Designing a nanobody against a DUF4911 domain protein

The nanobody covers a helical surface and the neighbouring strands of its target, a DUF4911 domain-containing protein from a Phycisphaerae bacterium. Every structure here is modelled, and each effect on binding is a computed judgement of that model's interface rather than a measurement.

Target sequence: MKTLRFDIHLRRMEVLPRILLLIARLGGTVQAVRAADGRVDLTIETPDEVAHRFGPQIGRIVEVTEVHPLDVAAEAPAGDA

Starting nanobody: QVQLVESGGGSVQAGGSLRLSCAASGSISSIALTGWYRQAPGKQRELVAAILSDGPTYYADFVKGRFTISRDNAKNTVYLQMNSLKPEDTAVYYCKALVRGRGRIITYEFYWGQGTQVTVSS

Predicted starting complex, target first:
């Protein structure tokens, strides 16, 4: 299992639910989302085998304008609120 | 403030059926996405099924053909019909919903229910 974090820019916030269903279809689990004003900070957990697919697949959604991987190396231990 | 309340869990014999409900209440503009997850003791939480408010669905391979997810947008409720239950379906079932806030700026937040126990006896 691997943790990925993305900064995603959207033309319309209503696209976010579509992104989250895509995550599920690819085998990922959404751990956290913070989203407002066309910006999404998304953290997912994924099997290692499919981790490389998430960024490109999210970017293929027409109303997604930018997808930037973020560094998760300094994350606090699991279980924090 | 949003709360998700699961109901419909319980004990059933193998081959039986249960219908889970996830009802959302509070200050809600809309529910955009609902997923059902399950967690058996000693196992990782896993996605069972999900549904968008406009209809598209997802089912995990292990439950296709036995479970059906559906929604009633007027009641802010999502259902999971579970048929042909097996002992390996025994778990705590959680709903997780992406809720659109009521403010002028469009925002989304996830909420979890507290879970409902499903126990399938052989």
């Amino acid at each position: 299992m691997k943790t990925l974090r993305f900064d995603i820019h959207l033309r319309r916030m209503e696209v976010l639910p579509r992104i989250l269903l895509l995550i599920a279809r690819l085998g990922g689990t959404v751990q956290a989302v913070r989203a407002a004003d066309g910006r999404v900070d998304l953290t997912i957990e994924t099997p290692d085998e499919v981790a490389h697919r998430f960024g490109p697949q999210i970017g293929r959604i027409v109303e997604v304008t930018e997808v930037h991987p973020l560094d998760v190396a300094a994350e606090a231990p699991a279980g924090d609120a | 403030q949003v709360q998700l309340v699961e109901s419909g869990g319980g004990s059933v014999q193998a081959g039986g059926s249960l219908r889970l409900s996830c009802a959302a209440s509070g200050s809600i503009s809309s529910i955009a996405l609902t997923g059902w997850y399950r967690q058996a003791p000693g196992k990782q939480r896993e996605l069972v099924a999900a549904i968008l408010s406009d209809g598209p669905t997802y089912y995990a391979d292990f439950v296709k053909g036995r479970f059906t997810i559906s929604r009633d947008n007027a009641k802010n409720t999502v259902y999971l019909q579970m048929n042909s239950l097996k002992p390996e379906d025994t778990a705590v079932y959680y709903c997780k919903a992406l809720v659109r806030g009521r403010g002028r700026i469009i925002t989304y937040e996830f909420y979890w229910g507290q879970g409902t126990q499903v126990t399938v006896s052989s």

Numbering runs sequentially along each chain, not by an antibody scheme. Each mutant is made by editing the incumbent, the best nanobody so far.

Q: Binder Leu33 in CDR1 touches target Leu20, and Leu52 in CDR2 touches target Pro17 and Leu21. What is the predicted binding outcome of L33F with L52I?

A: No meaningful shift, so neither is kept. Phe33 adds target Leu21, Ile52 adds target Arg18, and binder Asp54 forms a salt bridge with that arginine. CDR3 loses contacts with target Pro17, which may cancel the gains.

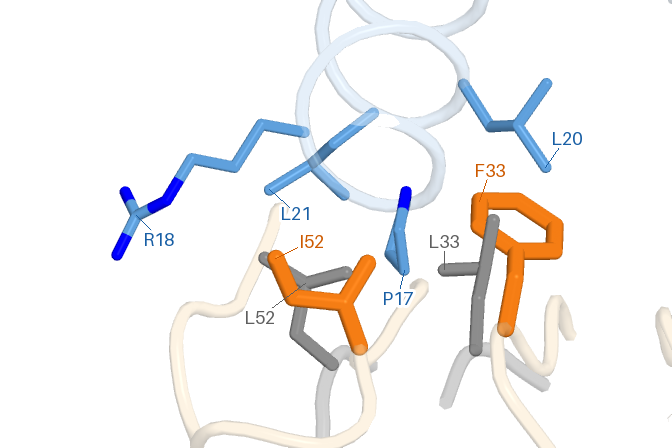
L33F and L52I beside target Pro17, Arg18, Leu20 and Leu21, with old side chains gray, new ones orange and target residues blue. The close-ups each come from a single predicted structure, whose polar contacts are dashed; only those that persist from model to model count as bonds in the text.

Q: Binder Leu33 and Leu98 (CDR3) share target Leu20, while Tyr58 (CDR2) rests against target Arg25. Is predicted binding diminished by L33N, Y58N and L98Y?

A: Yes, greatly, and the mutant cannot be placed reliably. Polar asparagine and bulky tyrosine may suit the hydrophobic helix face poorly, though no one edit can be blamed.

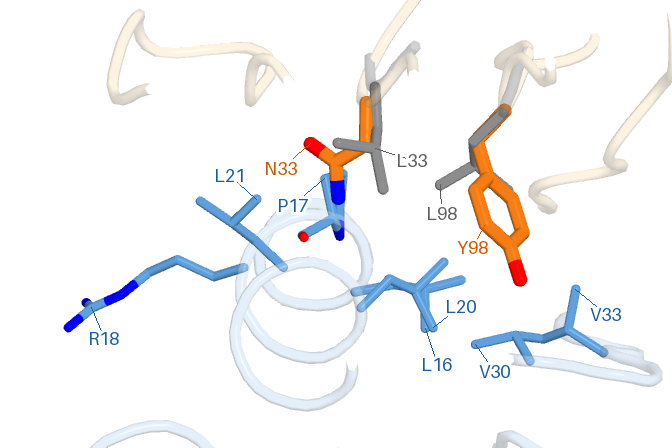
L33N and L98Y, overlaid on the incumbent's pose, near target Pro17, Leu20 and Leu21.

Q: Binder Tyr58 meets target Arg25, Leu98 meets target Pro17 and Leu20, and Tyr108 covers target Met13, Glu14, Leu16 and Pro17. With Y58D, L98M and Y108N, is the nanobody expected to hold on as well?

A: No, it is predicted to hold on less well, and its position is uncertain. Trading two aromatic rings for short polar groups probably removes useful packing.

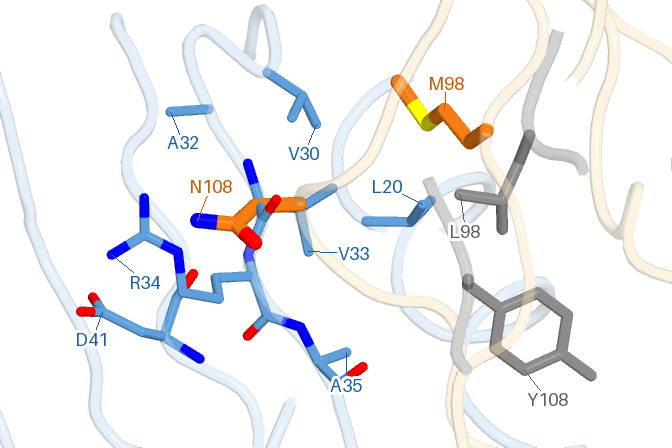
Y108N and L98M, overlaid on the incumbent's pose, near target Leu20, Val33 and Ala35.

Q: Binder Leu33 touches target Leu20, and Arg100 forms a salt bridge with target Glu14. Would you expect L33F with R100E to destabilise the complex?

A: Yes, it is predicted to be destabilised, with no dependable pose. L33F was tolerated alongside L52I, so suspicion falls on R100E, which could repel the target glutamate.

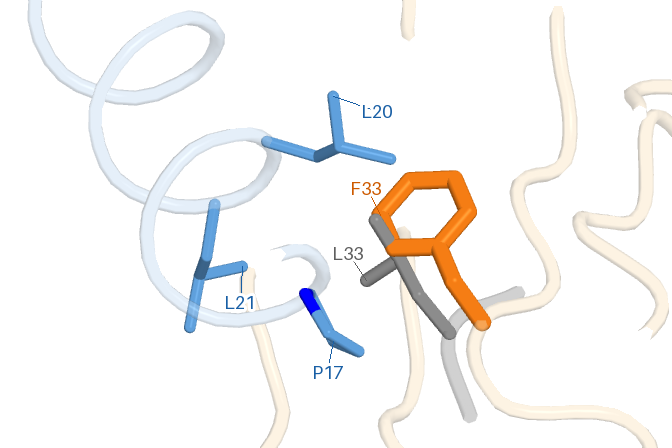
L33F beside target Pro17, Leu20 and Leu21.

Q: Binder Leu33 and Ile106 lie against target Leu20 and Met13, respectively. Can a mutant with L33R and I106L out-bind the incumbent in the model?

A: No, it is predicted to fall far short, and its contacts are unresolved. Burying a charge against leucine seems a likelier cause than the conservative I106L.

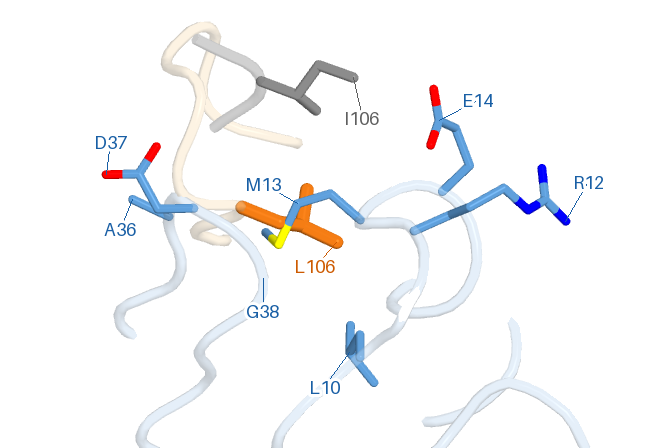
I106L, overlaid on the incumbent's pose, near target Met13 and Glu14.

Q: Binder Lys96 hydrogen-bonds to the backbone of target Val30, and Thr107 grazes target Ala35 and Ala36. Claim: K96R with T107V leaves predicted binding about equal. True or false?

A: True, and the incumbent stays. Arg96 bonds to the backbone of target Val30 and Gln31, Val107 remains peripheral, and binder Tyr108 loses target Pro17. An extra hydrogen bond need not bring a net gain.

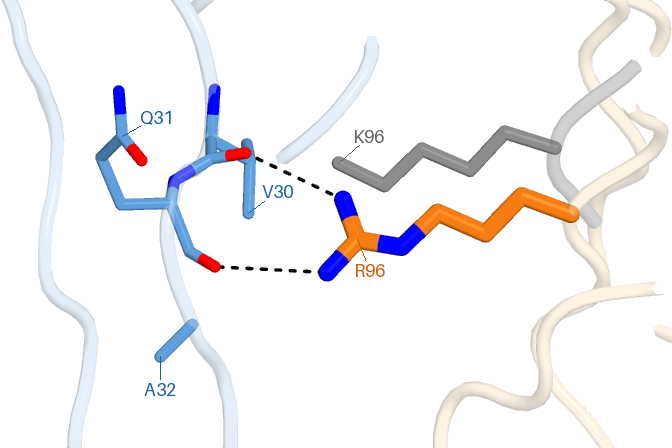
K96R beside target Val30, Gln31 and Ala32.

Q: Binder Leu33 touches target Leu20, Ile105 brushes target Asp37, and Phe110 sits against target Leu20, Val30 and Val33. What is the predicted binding outcome of L33F, I105S and F110Y?

A: An improvement, and all three edits carry forward. Tyr110 keeps the ring's contacts, adds target Gln31 and hydrogen-bonds to the backbone of target Val30. Phe33 extends to target Leu21, Ser105 makes no lasting contact, and framework Tyr37 and Gln44 reach target Thr29 and Met1. Tyrosine plausibly suits a spot where hydrophobic side chains adjoin exposed backbone, but its contribution is not isolated.

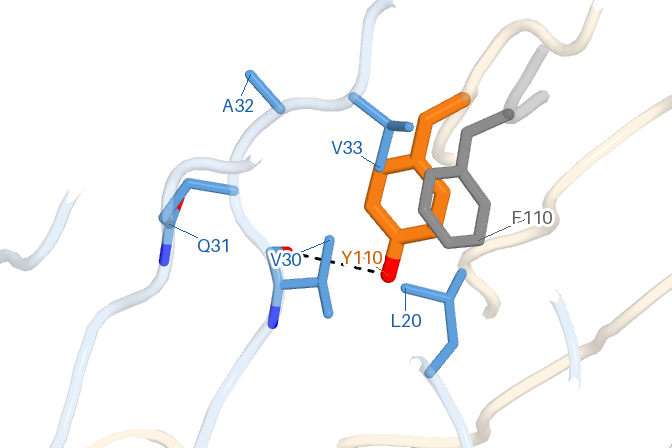
F110Y beside target Leu20, Val30, Gln31 and Val33.

Q: Binder Phe33 and Leu52 share target Leu21, while Tyr110 bonds to target Val30. Is predicted binding diminished by F33L, L52I and Y110F?

A: Yes, sharply, with no trustworthy pose. The edits look mild, but undoing two recent changes may loosen the hold on helix and strand together.

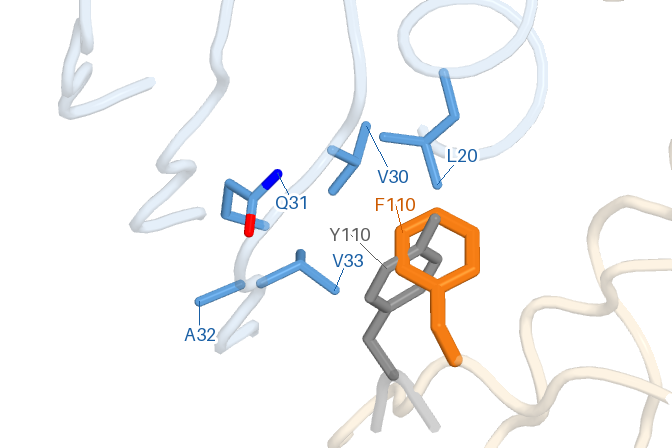
Y110F beside target Leu20, Val30, Gln31 and Val33.

Q: Binder Pro56 skims target Arg18 and Leu21, Lys96 now only grazes target Val30 and Gln31, and Ile106 contacts target Met13 and Glu14. With P56L, K96Y and I106M, does the modelled nanobody hold on as well?

A: Yes, about as well by prediction, so the incumbent stays. Leu56 remains marginal, Tyr96 has no stable contact, and Met106 keeps target Met13. The lysine appears dispensable here.

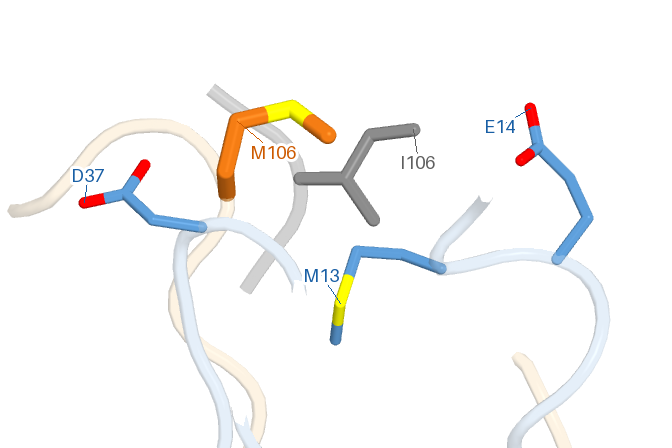
I106M beside target Met13, Glu14 and Asp37.

Q: Binder Ser53 and Gly101 make no consistent contact, whereas Tyr110 bonds to target Val30. Would you expect S53T, G101L and Y110F to destabilise the complex?

A: Yes, the model suggests so. Phe110 loses the hydrogen bond and target Gln31, and other CDR3 contacts slip. The missing hydroxyl is the simplest explanation, although Thr53 and Leu101, still off the target, could alter loop shape.

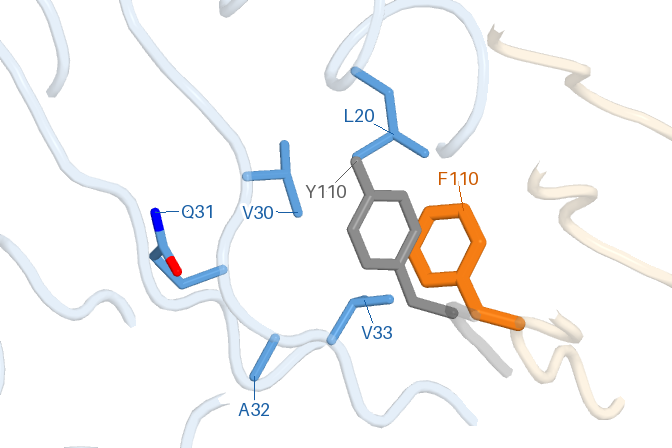
Y110F among target Leu20, Val30, Gln31 and Val33.

Q: Binder Leu52 contacts target Pro17, Arg18 and Leu21, Pro56 skims the latter two, and Tyr58 lies against target Ala24 and Arg25. Can a mutant with L52I, P56D and Y58K out-bind the incumbent in the model?

A: Yes, it is predicted to, and it becomes the incumbent. Asp56 forms a salt bridge with target Arg18, Ile52 keeps the same partners, and Lys58 retains target Arg25. The new charge pair is a plausible cause, though untested alone.

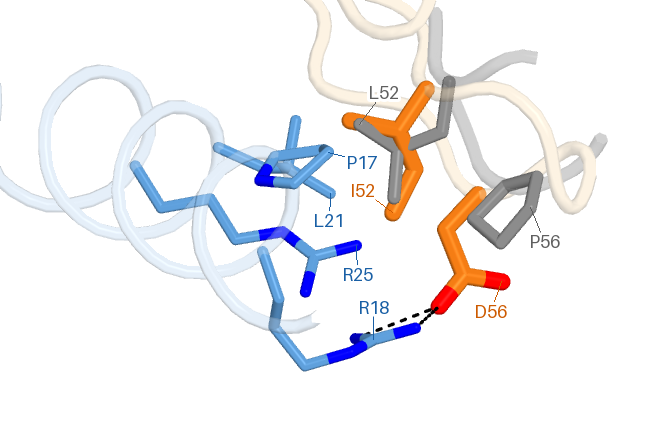
L52I and P56D beside target Pro17, Arg18, Leu21 and Arg25.

Q: Binder Phe33 covers target Leu20 and Leu21, Lys58 touches target Arg25, and Tyr110 spans helix and strand. Claim: F33M, K58Y and Y110F leave predicted binding about equal. True or false?

A: False; predicted binding is far worse, and the nanobody shifts. Met33 loses target Leu21, while Phe110 loses target Leu20, Gln31 and the backbone bond. Tyr58 gains contacts, apparently too little to compensate.

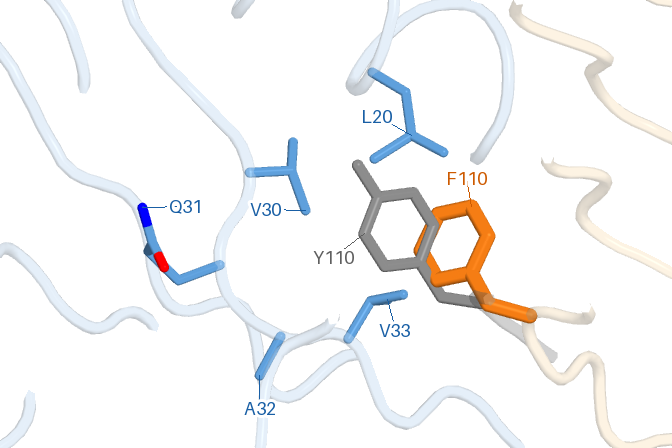
Y110F near target Leu20, Val30, Gln31 and Val33.

Q: Binder Asp56 pairs with target Arg18, Leu98 nestles against target Leu16, Pro17 and Leu20, and Tyr110 bonds to target Val30. What is the predicted binding outcome of D56P, L98N and Y110L?

A: A large reduction, with no reliable placement. Removing a charge, a hydrophobic side chain and an aromatic ring probably undermines several anchors at once.

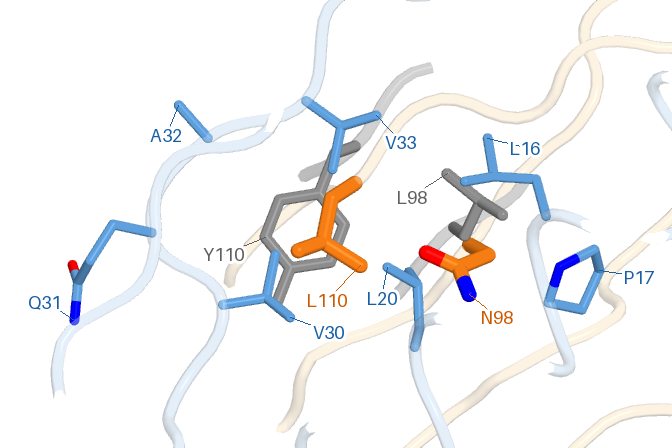
Y110L and L98N, overlaid on the incumbent's pose, near target Leu16, Leu20 and Val30.

Q: Binder Phe33 covers target Leu20 and Leu21, while Ile106 and Tyr108 share target Met13. Is predicted binding diminished by F33W, I106S and Y108V?

A: Yes, severely, and the pose is uncertain. Tryptophan may crowd the helix, while the smaller serine and valine may leave target Met13 uncovered.

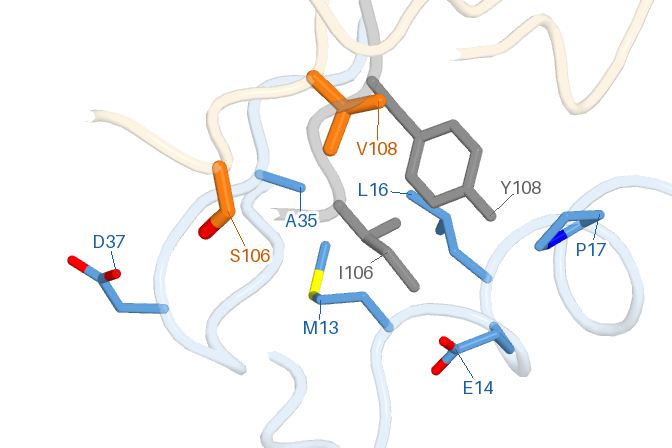
Y108V and I106S near target Met13, Glu14, Leu16 and Pro17.

Q: In CDR1, binder Ser29 has no regular partner and Ala32 touches target Pro17. With S29F and A32E, is the nanobody expected to hold on as well?

A: Yes, and predicted binding is even better, so both are kept. Phe29 stays off the target and Glu32 still touches target Pro17, so their own contacts do not explain the gain. It may be indirect: binder Tyr108 loses target Pro17 but hydrogen-bonds to the backbone of target Met13 and Ala35, and Leu98 regains target Val33.

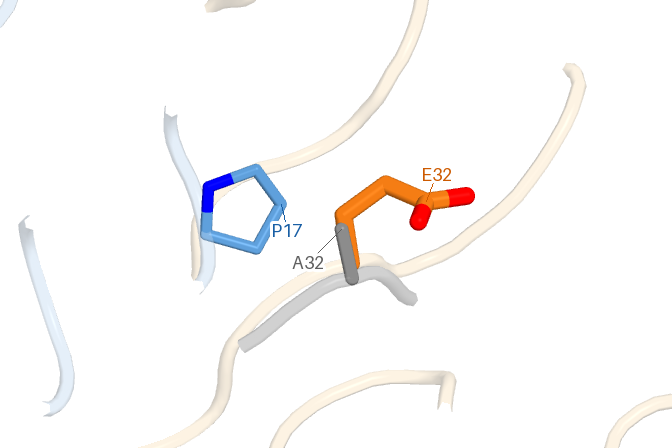
A32E beside target Pro17.

Q: Binder Ala50 lightly touches target Leu21 and Ala24, and the backbone of Thr57 hydrogen-bonds to target Arg25. Would you expect A50G with T57Q to destabilise the complex?

A: Yes, it is predicted to be strongly destabilised, with no clear pose. The old contacts hardly explain this, since glutamine offers the same backbone. Adding flexible glycine and removing branched threonine might unsettle CDR2.

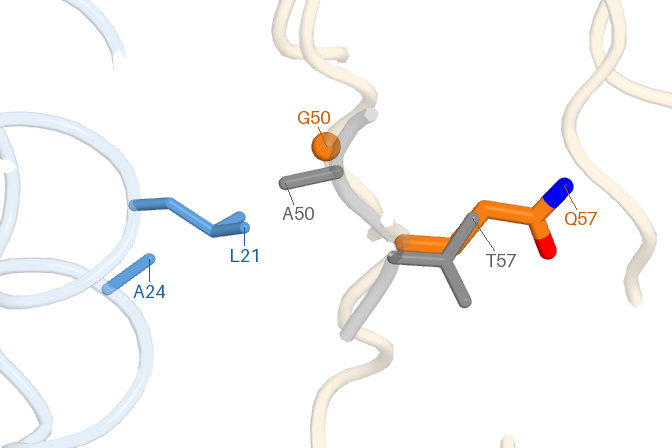
A50G and T57Q near target Leu21 and Ala24.

The best design carries S29F, A32E, L33F, L52I, P56D, Y58K, I105S and F110Y. It is predicted to bind far better than the start, with moderate confidence in the modelled interface.

Final nanobody: QVQLVESGGGSVQAGGSLRLSCAASGSIFSIEFTGWYRQAPGKQRELVAAIISDGDTKYADFVKGRFTISRDNAKNTVYLQMNSLKPEDTAVYYCKALVRGRGRSITYEYYWGQGTQVTVSS

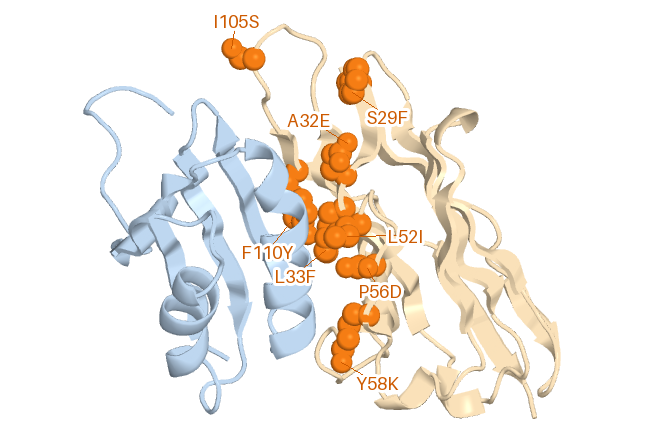
The final complex, with the target pale blue, the binder pale orange and side chains that differ from the start as orange spheres.

The predictions favor hydrophobic cover for target Pro17, Leu20 and Leu21, supplied by binder Phe33, Leu98 and leucine or isoleucine at 52. They favor tyrosine at binder 110, packing between helix and strand while bonding to the target backbone; every mutant replacing it fares worse, though always with other edits. Around this core, binder Ile106 and Tyr108 offer bulky side chains to target Met13, and Asp54 and Asp56 offer negative charge to target Arg18. Binder positions 96 and 107 appear more forgiving.

Judging from these combined edits, the predictions discourage polar or charged residues at binder 33 and 98, small ones at 108, an acid at 100, and replacing Ala50 and Thr57 with glycine and glutamine.